# Mutations in an antibody Fv directed at ApaG

A glutamate on a helix of ApaG, the Co2+/Mg2+ efflux protein from Gammaproteobacteria, meets the starting antibody Fv through a salt bridge, a backbone hydrogen bond and packing. Nearby strands present a mixture of acidic, aromatic and small side chains.

Target: MRTDYPIEIKVVVDYLLEESEPRDNYYVFDYHVFIYNNSDKDIKLLSRQWVITDGNGHKKEVKGSGVVGEQPCIKKEDMFKYTSTANFSTPVGSIYGQYTMQVMETGELFDAPILPFRLAVPGVLH

Starting Fv: VH: QVQLVQSGAEVVKPGASVKVSCKASGYKFSLREIHWVRQAPGQGLEWIGSIYAKIRNANYAQKFQGRATLTVDTSISTAYMELSRLRSDDTAVYYCTRDIVRMGNAFAVWGKGTTVTVSS VL: DIVMTQTPLSLSVTPGQPASISCKSSQSLVDDDGDSLLSWYLQKPGQSPQSLIYKASNRVSGVPDRFSGSGSGTDFTLKISRVEAEDVGVYYCGQQLQLPYTFGSGTKVEIK

Computed backbone of the complex, before any changes:
Amino acid sequence: MRTDYPIEIKVVVDYLLEESEPRDNYYVFDYHVFIYNNSDKDIKLLSRQWVITDGNGHKKEVKGSGVVGEQPCIKKEDMFKYTSTANFSTPVGSIYGQYTMQVMETGELFDAPILPFRLAVPGVLH
Amino acid sequence: QVQLVQSGAEVVKPGASVKVSCKASGYKFSLREIHWVRQAPGQGLEWIGSIYAKIRNANYAQKFQGRATLTVDTSISTAYMELSRLRSDDTAVYYCTRDIVRMGNAFAVWGKGTTVTVSS
Amino acid sequence: DIVMTQTPLSLSVTPGQPASISCKSSQSLVDDDGDSLLSWYLQKPGQSPQSLIYKASNRVSGVPDRFSGSGSGTDFTLKISRVEAEDVGVYYCGQQLQLPYTFGSGTKVEIK
Repeated sequence: MRTDYPIEIKVVVDYLLEESEPRDNYYVFDYHVFIYNNSDKDIKLLSRQWVITDGNGHKKEVKGSGVVGEQPCIKKEDMFKYTSTANFSTPVGSIYGQYTMQVMETGELFDAPILPFRLAVPGVLH
Repeated sequence: QVQLVQSGAEVVKPGASVKVSCKASGYKFSLREIHWVRQAPGQGLEWIGSIYAKIRNANYAQKFQGRATLTVDTSISTAYMELSRLRSDDTAVYYCTRDIVRMGNAFAVWGKGTTVTVSS
Repeated sequence: DIVMTQTPLSLSVTPGQPASISCKSSQSLVDDDGDSLLSWYLQKPGQSPQSLIYKASNRVSGVPDRFSGSGSGTDFTLKISRVEAEDVGVYYCGQQLQLPYTFGSGTKVEIK
């Protein structure tokens, strides 16, 4: 039985200057997640497990059912996209984790990793 | 300041389409959603959908899926809502509105509304 | 969809007296940060809605302190400690936790 599927996950991050208040150490980002199901199976996104780390190394774990209020079924050879928001008390942070997925036909569960991605105010590297 | 300026009132016949515009100013248009909410005469508020201008990702309430189309023209900071196959029960005031993240996505800025009347 | 149940549908209030409006959601409105994403809006006659309360209990800048919001999770209350003539209109609760965003049916407040 195959335990990994070709799920490709890409993230685009936008810093929201107008929502942020650097003088109060308040930095807001939108991140856009693109999930490509490159398999020959229909896949349902059931839940997410994330680790969020700020620029001081403070970590927070987040677990939740679905994304943006739904558990989407991502058809074979198709994609799903959504936008979510994160805020930090530092101008840099990172997120990584995984989605728990289900093969619709068989009910098999598997995890699709989200590799670490950085959220940073433009011009703030390191 | 953030402002949303909507197009003027429309009177249309059943079966036609209408396209309402919402010109935004005072913030970076490409980096936040515009939401559309309607209100039929004497009725409450009903969310139609939203669009994120930079990536042109639109979301719709189920009731409007297939009839409503949200688009943007980023060169003029303008969002559009088109509603097709109009019926008499689509008569309403149509609002564009912008949410504010620090306010928990509350709709803090509203257009003045565009009255759409569907009449034969 | 998250159903928002608002009571009462209307209030007729003697000037200077308190008013209280209830809003209940069909599921929790608590986000990952522990905030309840529940807003209160006032629509005065002939106007667009305006935001009064965000995150259940925070007043929007410029809103008089006679308005207060309370509650968390699924049960929320808007209180007006002393109703004034300018408070006339329809009050809506709305949730912005998940799509589709949904609103209560409204509470009409009028002066008797």

All structures and binding effects are computed, each verdict reflecting how a prediction model rates the interface. Antibody residues are marked heavy or light and numbered sequentially along each chain; unmarked residues belong to ApaG. Each mutant is built on the best design so far, the baseline.

## Heavy I55V and light L99S

Heavy Ile55 rests against His32, and light Leu99 grazes Val68. The binder is changed by heavy I55V and light L99S, and severe impairment of binding is predicted. No reliable pose emerges. Both side chains shrink, so lost packing is plausible, but their effects cannot be separated.

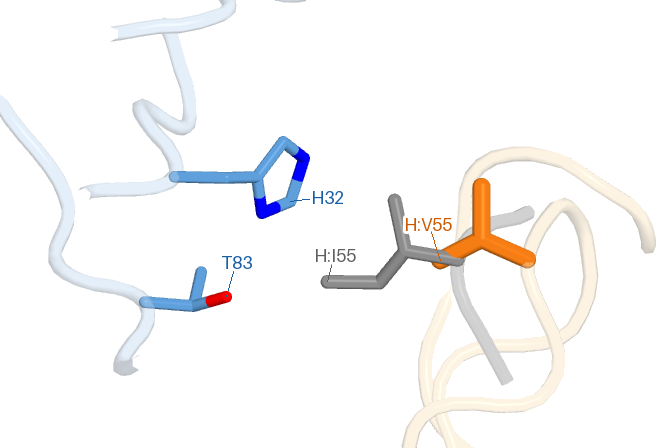
Heavy I55V is overlaid on the baseline pose near His32 and Thr83, with the old side chain gray, the new one orange and target residues blue. Only one of the repeated predictions is pictured each time, with dashes for its possible hydrogen bonds; the text goes by what most predictions agree on, which may be fewer bonds.

## Heavy K54R and I55L

In CDR-H2, heavy Lys54 forms a salt bridge with Asp14, while heavy Ile55 contacts His32. The heavy K54R and I55L mutant looks like a far worse binder than the baseline in the prediction. Its placement is uncertain. Charge and hydrophobicity are conserved, which suggests sensitivity to shape.

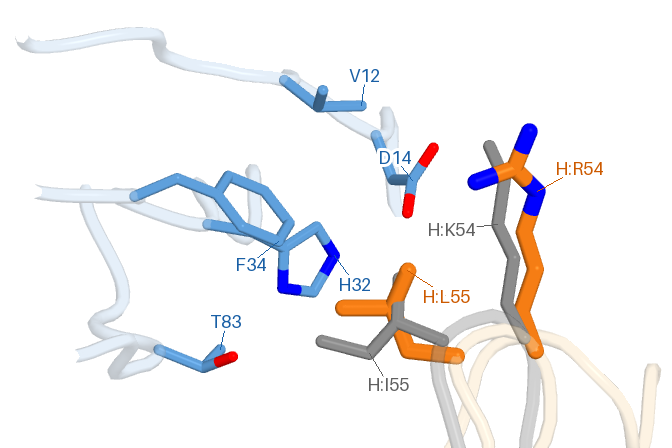
Heavy K54R and I55L are overlaid on the baseline pose near Asp14, His32 and Phe34.

## Heavy R98H

Heavy Arg98, at the base of CDR-H3, pairs with the helical glutamate, Glu19. Once heavy R98H is made, the modelled interaction is badly undermined. The Fv has no dependable pose. A short, mostly neutral ring may substitute poorly for a long cation, either in facing this acidic patch or in supporting the loop.

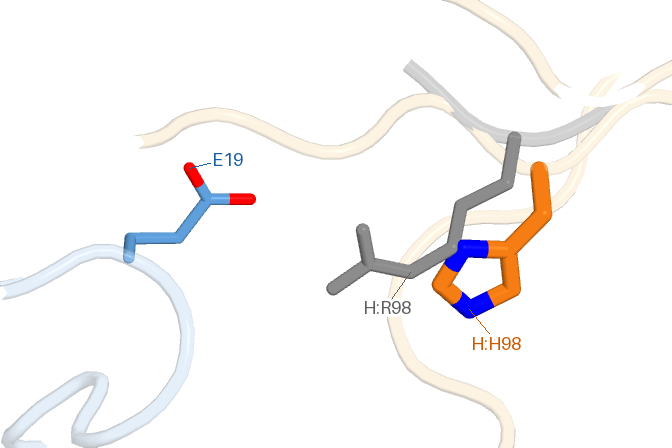
Heavy R98H is overlaid on the baseline pose beside Glu19.

## Heavy F29Y and K54R

Heavy Phe29 in CDR-H1 has no consistent target contact, and heavy Lys54 pairs with Asp14. If we introduce heavy F29Y and K54R, we see tighter predicted binding, and this mutant becomes the baseline.

Heavy Tyr29 brushes Glu18, while heavy Arg54 keeps the salt bridge and adds packing against His32. Heavy Arg32 gains a hydrogen bond to Thr85 and heavy Ile55 meets Lys81, although heavy Leu31 and heavy Tyr52 lose packing with Asp14 and Asp30, respectively. Arginine's broad guanidinium may suit an acid beside a ring, but neither mutation is isolated. Its acceptance here points to heavy I55L as the likelier liability earlier.

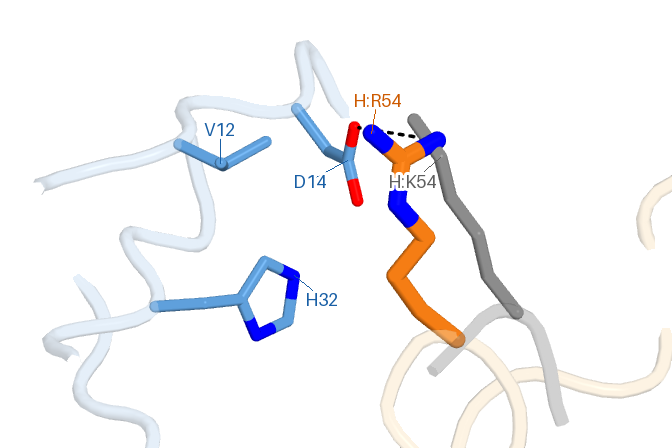
Heavy K54R is shown with Val12, Asp14 and His32.

## Heavy Y52S and I55P

Heavy Tyr52 lies against Thr83. Heavy Ile55 contacts His32, Phe34, Lys81 and Tyr82, with a backbone hydrogen bond to Lys81. Against the baseline, heavy Y52S and I55P are predicted to leave a much poorer binder. No clear pose is found. Serine removes an aromatic surface, and proline constrains the backbone and removes its amide hydrogen; either could disrupt CDR-H2.

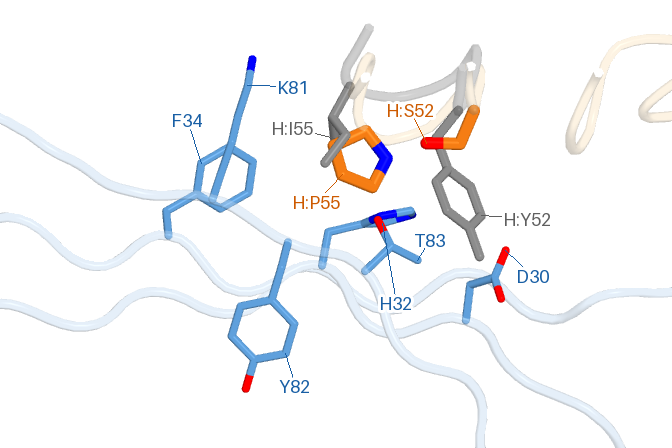
Heavy Y52S and I55P are overlaid on the baseline pose near His32, Phe34, Lys81 and Thr83.

## Heavy V101H

Heavy Val101 in CDR-H3 nestles among Glu19, Val28 and Thr85, with a backbone hydrogen bond to Glu19. Binding is evaluated for heavy V101H, which is predicted to hurt it greatly. The Fv cannot be placed reliably. Histidine is probably too bulky or polar for this space.

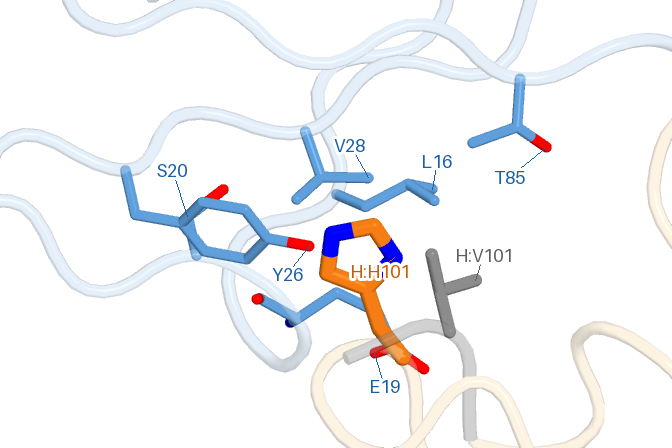
Heavy V101H is overlaid on the baseline pose near Glu19, Val28 and Thr85.

## Heavy D99T and R102K

In CDR-H3, heavy Asp99 skims Glu19 and heavy Arg102 leans on Tyr26. The binder is changed by heavy D99T and R102K, and predicted enhancement follows, so both enter the baseline. Heavy Thr99 and heavy Lys102 keep the same partners, leaving the gain unexplained by contacts. Removing a negative charge near Glu19 may relieve repulsion.

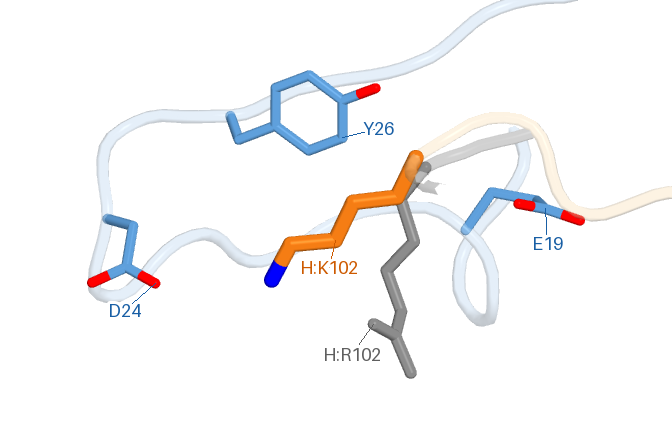
Heavy R102K is shown with Glu19, Asp24 and Tyr26.

## Heavy K102R and light S36N

Heavy Lys102 contacts Tyr26, while light Ser36 in CDR-L1 has no stable target partner. The heavy K102R and light S36N mutant looks neither better nor worse in the prediction, so the baseline stands. Heavy Arg102 retains Tyr26, light Asn36 stays unengaged, and heavy Ile55 picks up packing with Phe34. Either long cation seems to suit the Tyr26 ring.

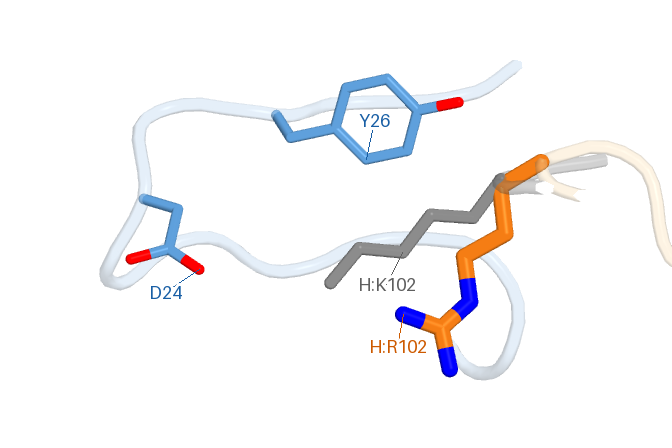
Heavy K102R is shown with Asp24 and Tyr26.

## Heavy E33Q

Heavy Glu33 in CDR-H1 makes no lasting target contact. Once heavy E33Q is made, the computed interaction is strengthened, and the mutation joins the baseline.

Heavy Gln33 also lacks a target partner, but neighbouring heavy Arg32 gains a salt bridge to Glu19. Heavy Ile55 adds packing with Phe34, and heavy Asn57 a hydrogen bond to Thr83. Neutralizing the glutamate may free the arginine or reduce repulsion from the acidic site.

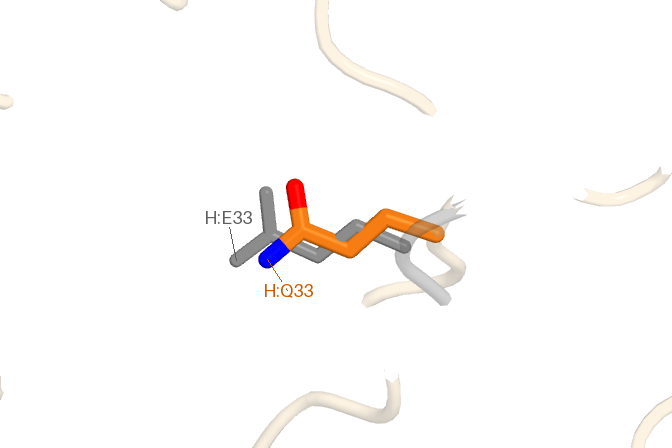
Heavy E33Q is shown with no target residue close enough to draw.

## Heavy R32N and N57K

Heavy Arg32 forms salt bridges with Glu19 and Asp30, touches Leu16 and hydrogen-bonds to Thr85. Heavy Asn57 contacts Lys81 and hydrogen-bonds to Thr83. If we introduce heavy R32N and N57K, we see much looser predicted binding. The pose is unresolved. Short, neutral asparagine cannot replace those salt bridges, and lysine may repel Lys81; either could be responsible.

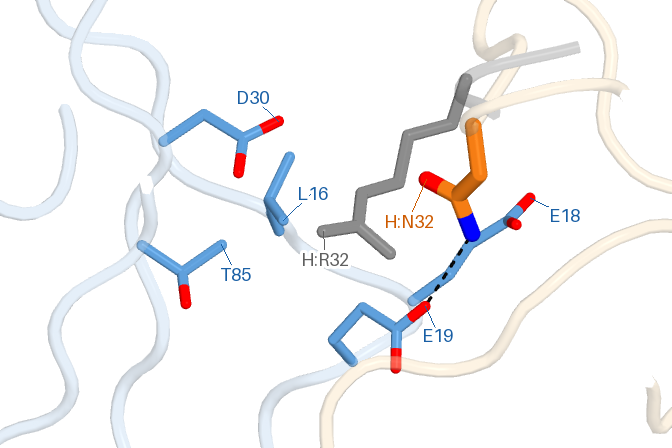
Heavy R32N is shown with Leu16, Glu19, Asp30 and Thr85.

## Heavy I55L and V101L

Heavy Ile55 sits against His32, Phe34 and Lys81, and heavy Val101 against Glu19, Val28 and Thr85. Against the baseline, heavy I55L and V101L are predicted to leave a far poorer binder.

Heavy Leu55 loses packing with Lys81 but keeps the backbone hydrogen bond. Heavy Leu101 retains Val28 and Thr85 but releases Glu19, which also loses its salt bridge with heavy Arg32. Both mutations remove branching next to the backbone, a shape that one or both positions may need.

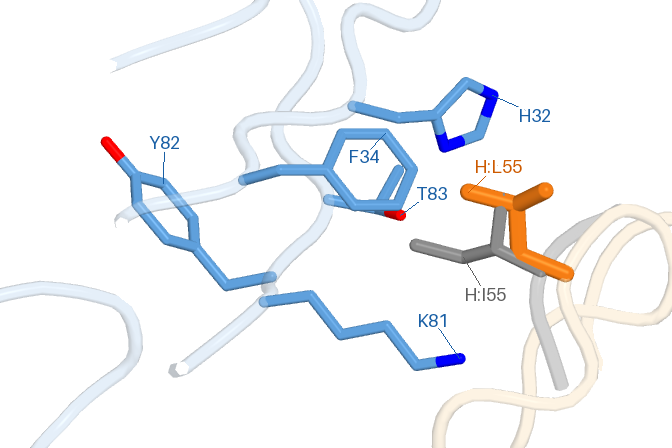
Heavy I55L is shown with His32, Phe34 and Lys81.

## Heavy R98K and light D33G

Heavy Arg98 forms a salt bridge with Glu19, as light Asp33 in CDR-L1 does with Lys60. Binding is evaluated for heavy R98K and light D33G, which together are predicted neither to help nor to hurt, and the baseline stays. Neither new residue engages the target steadily, so both bridges appear dispensable here. The earlier histidine result may therefore reflect charge or loop shape more than a lost bridge.

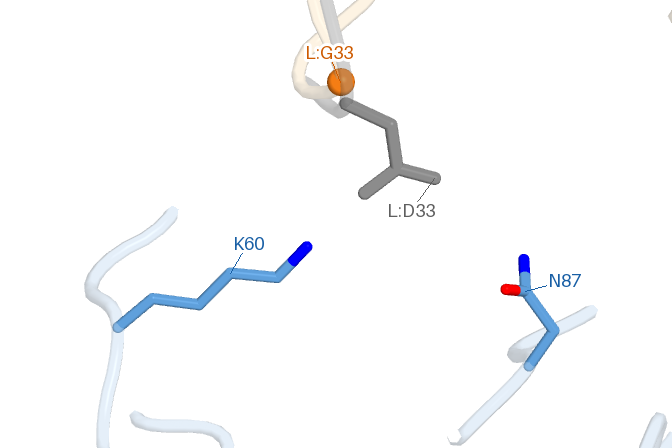
Light D33G is shown with Lys60 and Asn87.

## Heavy R54Y and light L99F

Heavy Arg54 pairs with Asp14 and rests on His32, while light Leu99 in CDR-L3 grazes Val68 and Gly69. The binder is changed by heavy R54Y and light L99F, and major impairment is predicted.

Heavy Tyr54 contacts Val12 and His32 without the salt bridge, and light Phe99 only brushes Val68. Heavy Asn57 loses its bond to Thr83. New contacts from heavy Tyr29 to Leu17 and light Asp32 to Arg48 do not compensate. Losing the cation at Asp14 is a likely cause, though it is not tested alone.

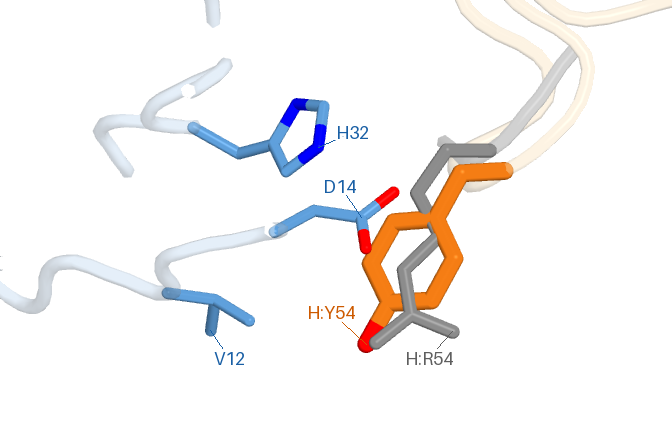
Heavy R54Y is shown with Val12, Asp14 and His32.

## Heavy K102R and light V60A

Heavy Lys102 rests on Tyr26, and light Val60 in CDR-L2 has no regular target contact. The heavy K102R and light V60A mutant looks comparable to the baseline in predicted binding and is not retained. Heavy Arg102 keeps Tyr26 and adds a salt bridge to Asp24, while light Ala60 remains unengaged. Competition from water may limit that bridge's value.

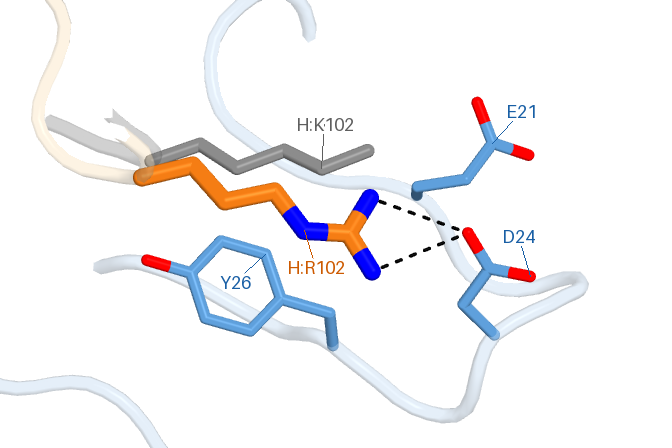
Heavy K102R is shown with Glu21, Asp24 and Tyr26.

## Heavy F29Y, E33Q, K54R, D99T and R102K

The best design carries these five mutations and is predicted, with a confidently modelled interface, to bind far better than the start.

Final Fv: VH: QVQLVQSGAEVVKPGASVKVSCKASGYKYSLRQIHWVRQAPGQGLEWIGSIYARIRNANYAQKFQGRATLTVDTSISTAYMELSRLRSDDTAVYYCTRTIVKMGNAFAVWGKGTTVTVSS VL: DIVMTQTPLSLSVTPGQPASISCKSSQSLVDDDGDSLLSWYLQKPGQSPQSLIYKASNRVSGVPDRFSGSGSGTDFTLKISRVEAEDVGVYYCGQQLQLPYTFGSGTKVEIK

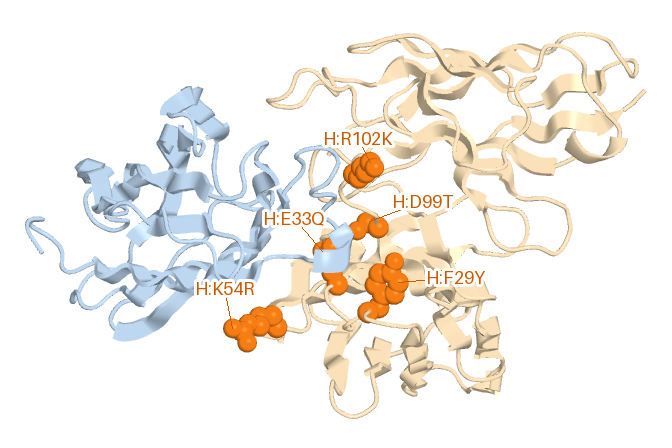
The final complex shows ApaG in pale blue and the Fv in pale orange, with mutated side chains as orange spheres.

The predictions favor a heavy-chain interface that supplies cations to ApaG's acids: heavy Arg32 for Glu19 and Asp30, and heavy Arg54 for Asp14. They favor compact, branched hydrophobes, with heavy Ile55 against His32, Phe34 and Lys81, and heavy Val101 against Glu19, Val28 and Thr85. Heavy Tyr52 and heavy Asn57 are prudent to keep beside Thr83, although neither is tested alone.

Heavy positions 98 and 102 accept lysine or arginine, and the light-chain bridge to Lys60 appears optional. The predictions argue against an acid at heavy 33 and possibly heavy 99, histidine at heavy 98, loss of charge at heavy 32 or 54, and reshaping heavy 55 or 101, even conservatively.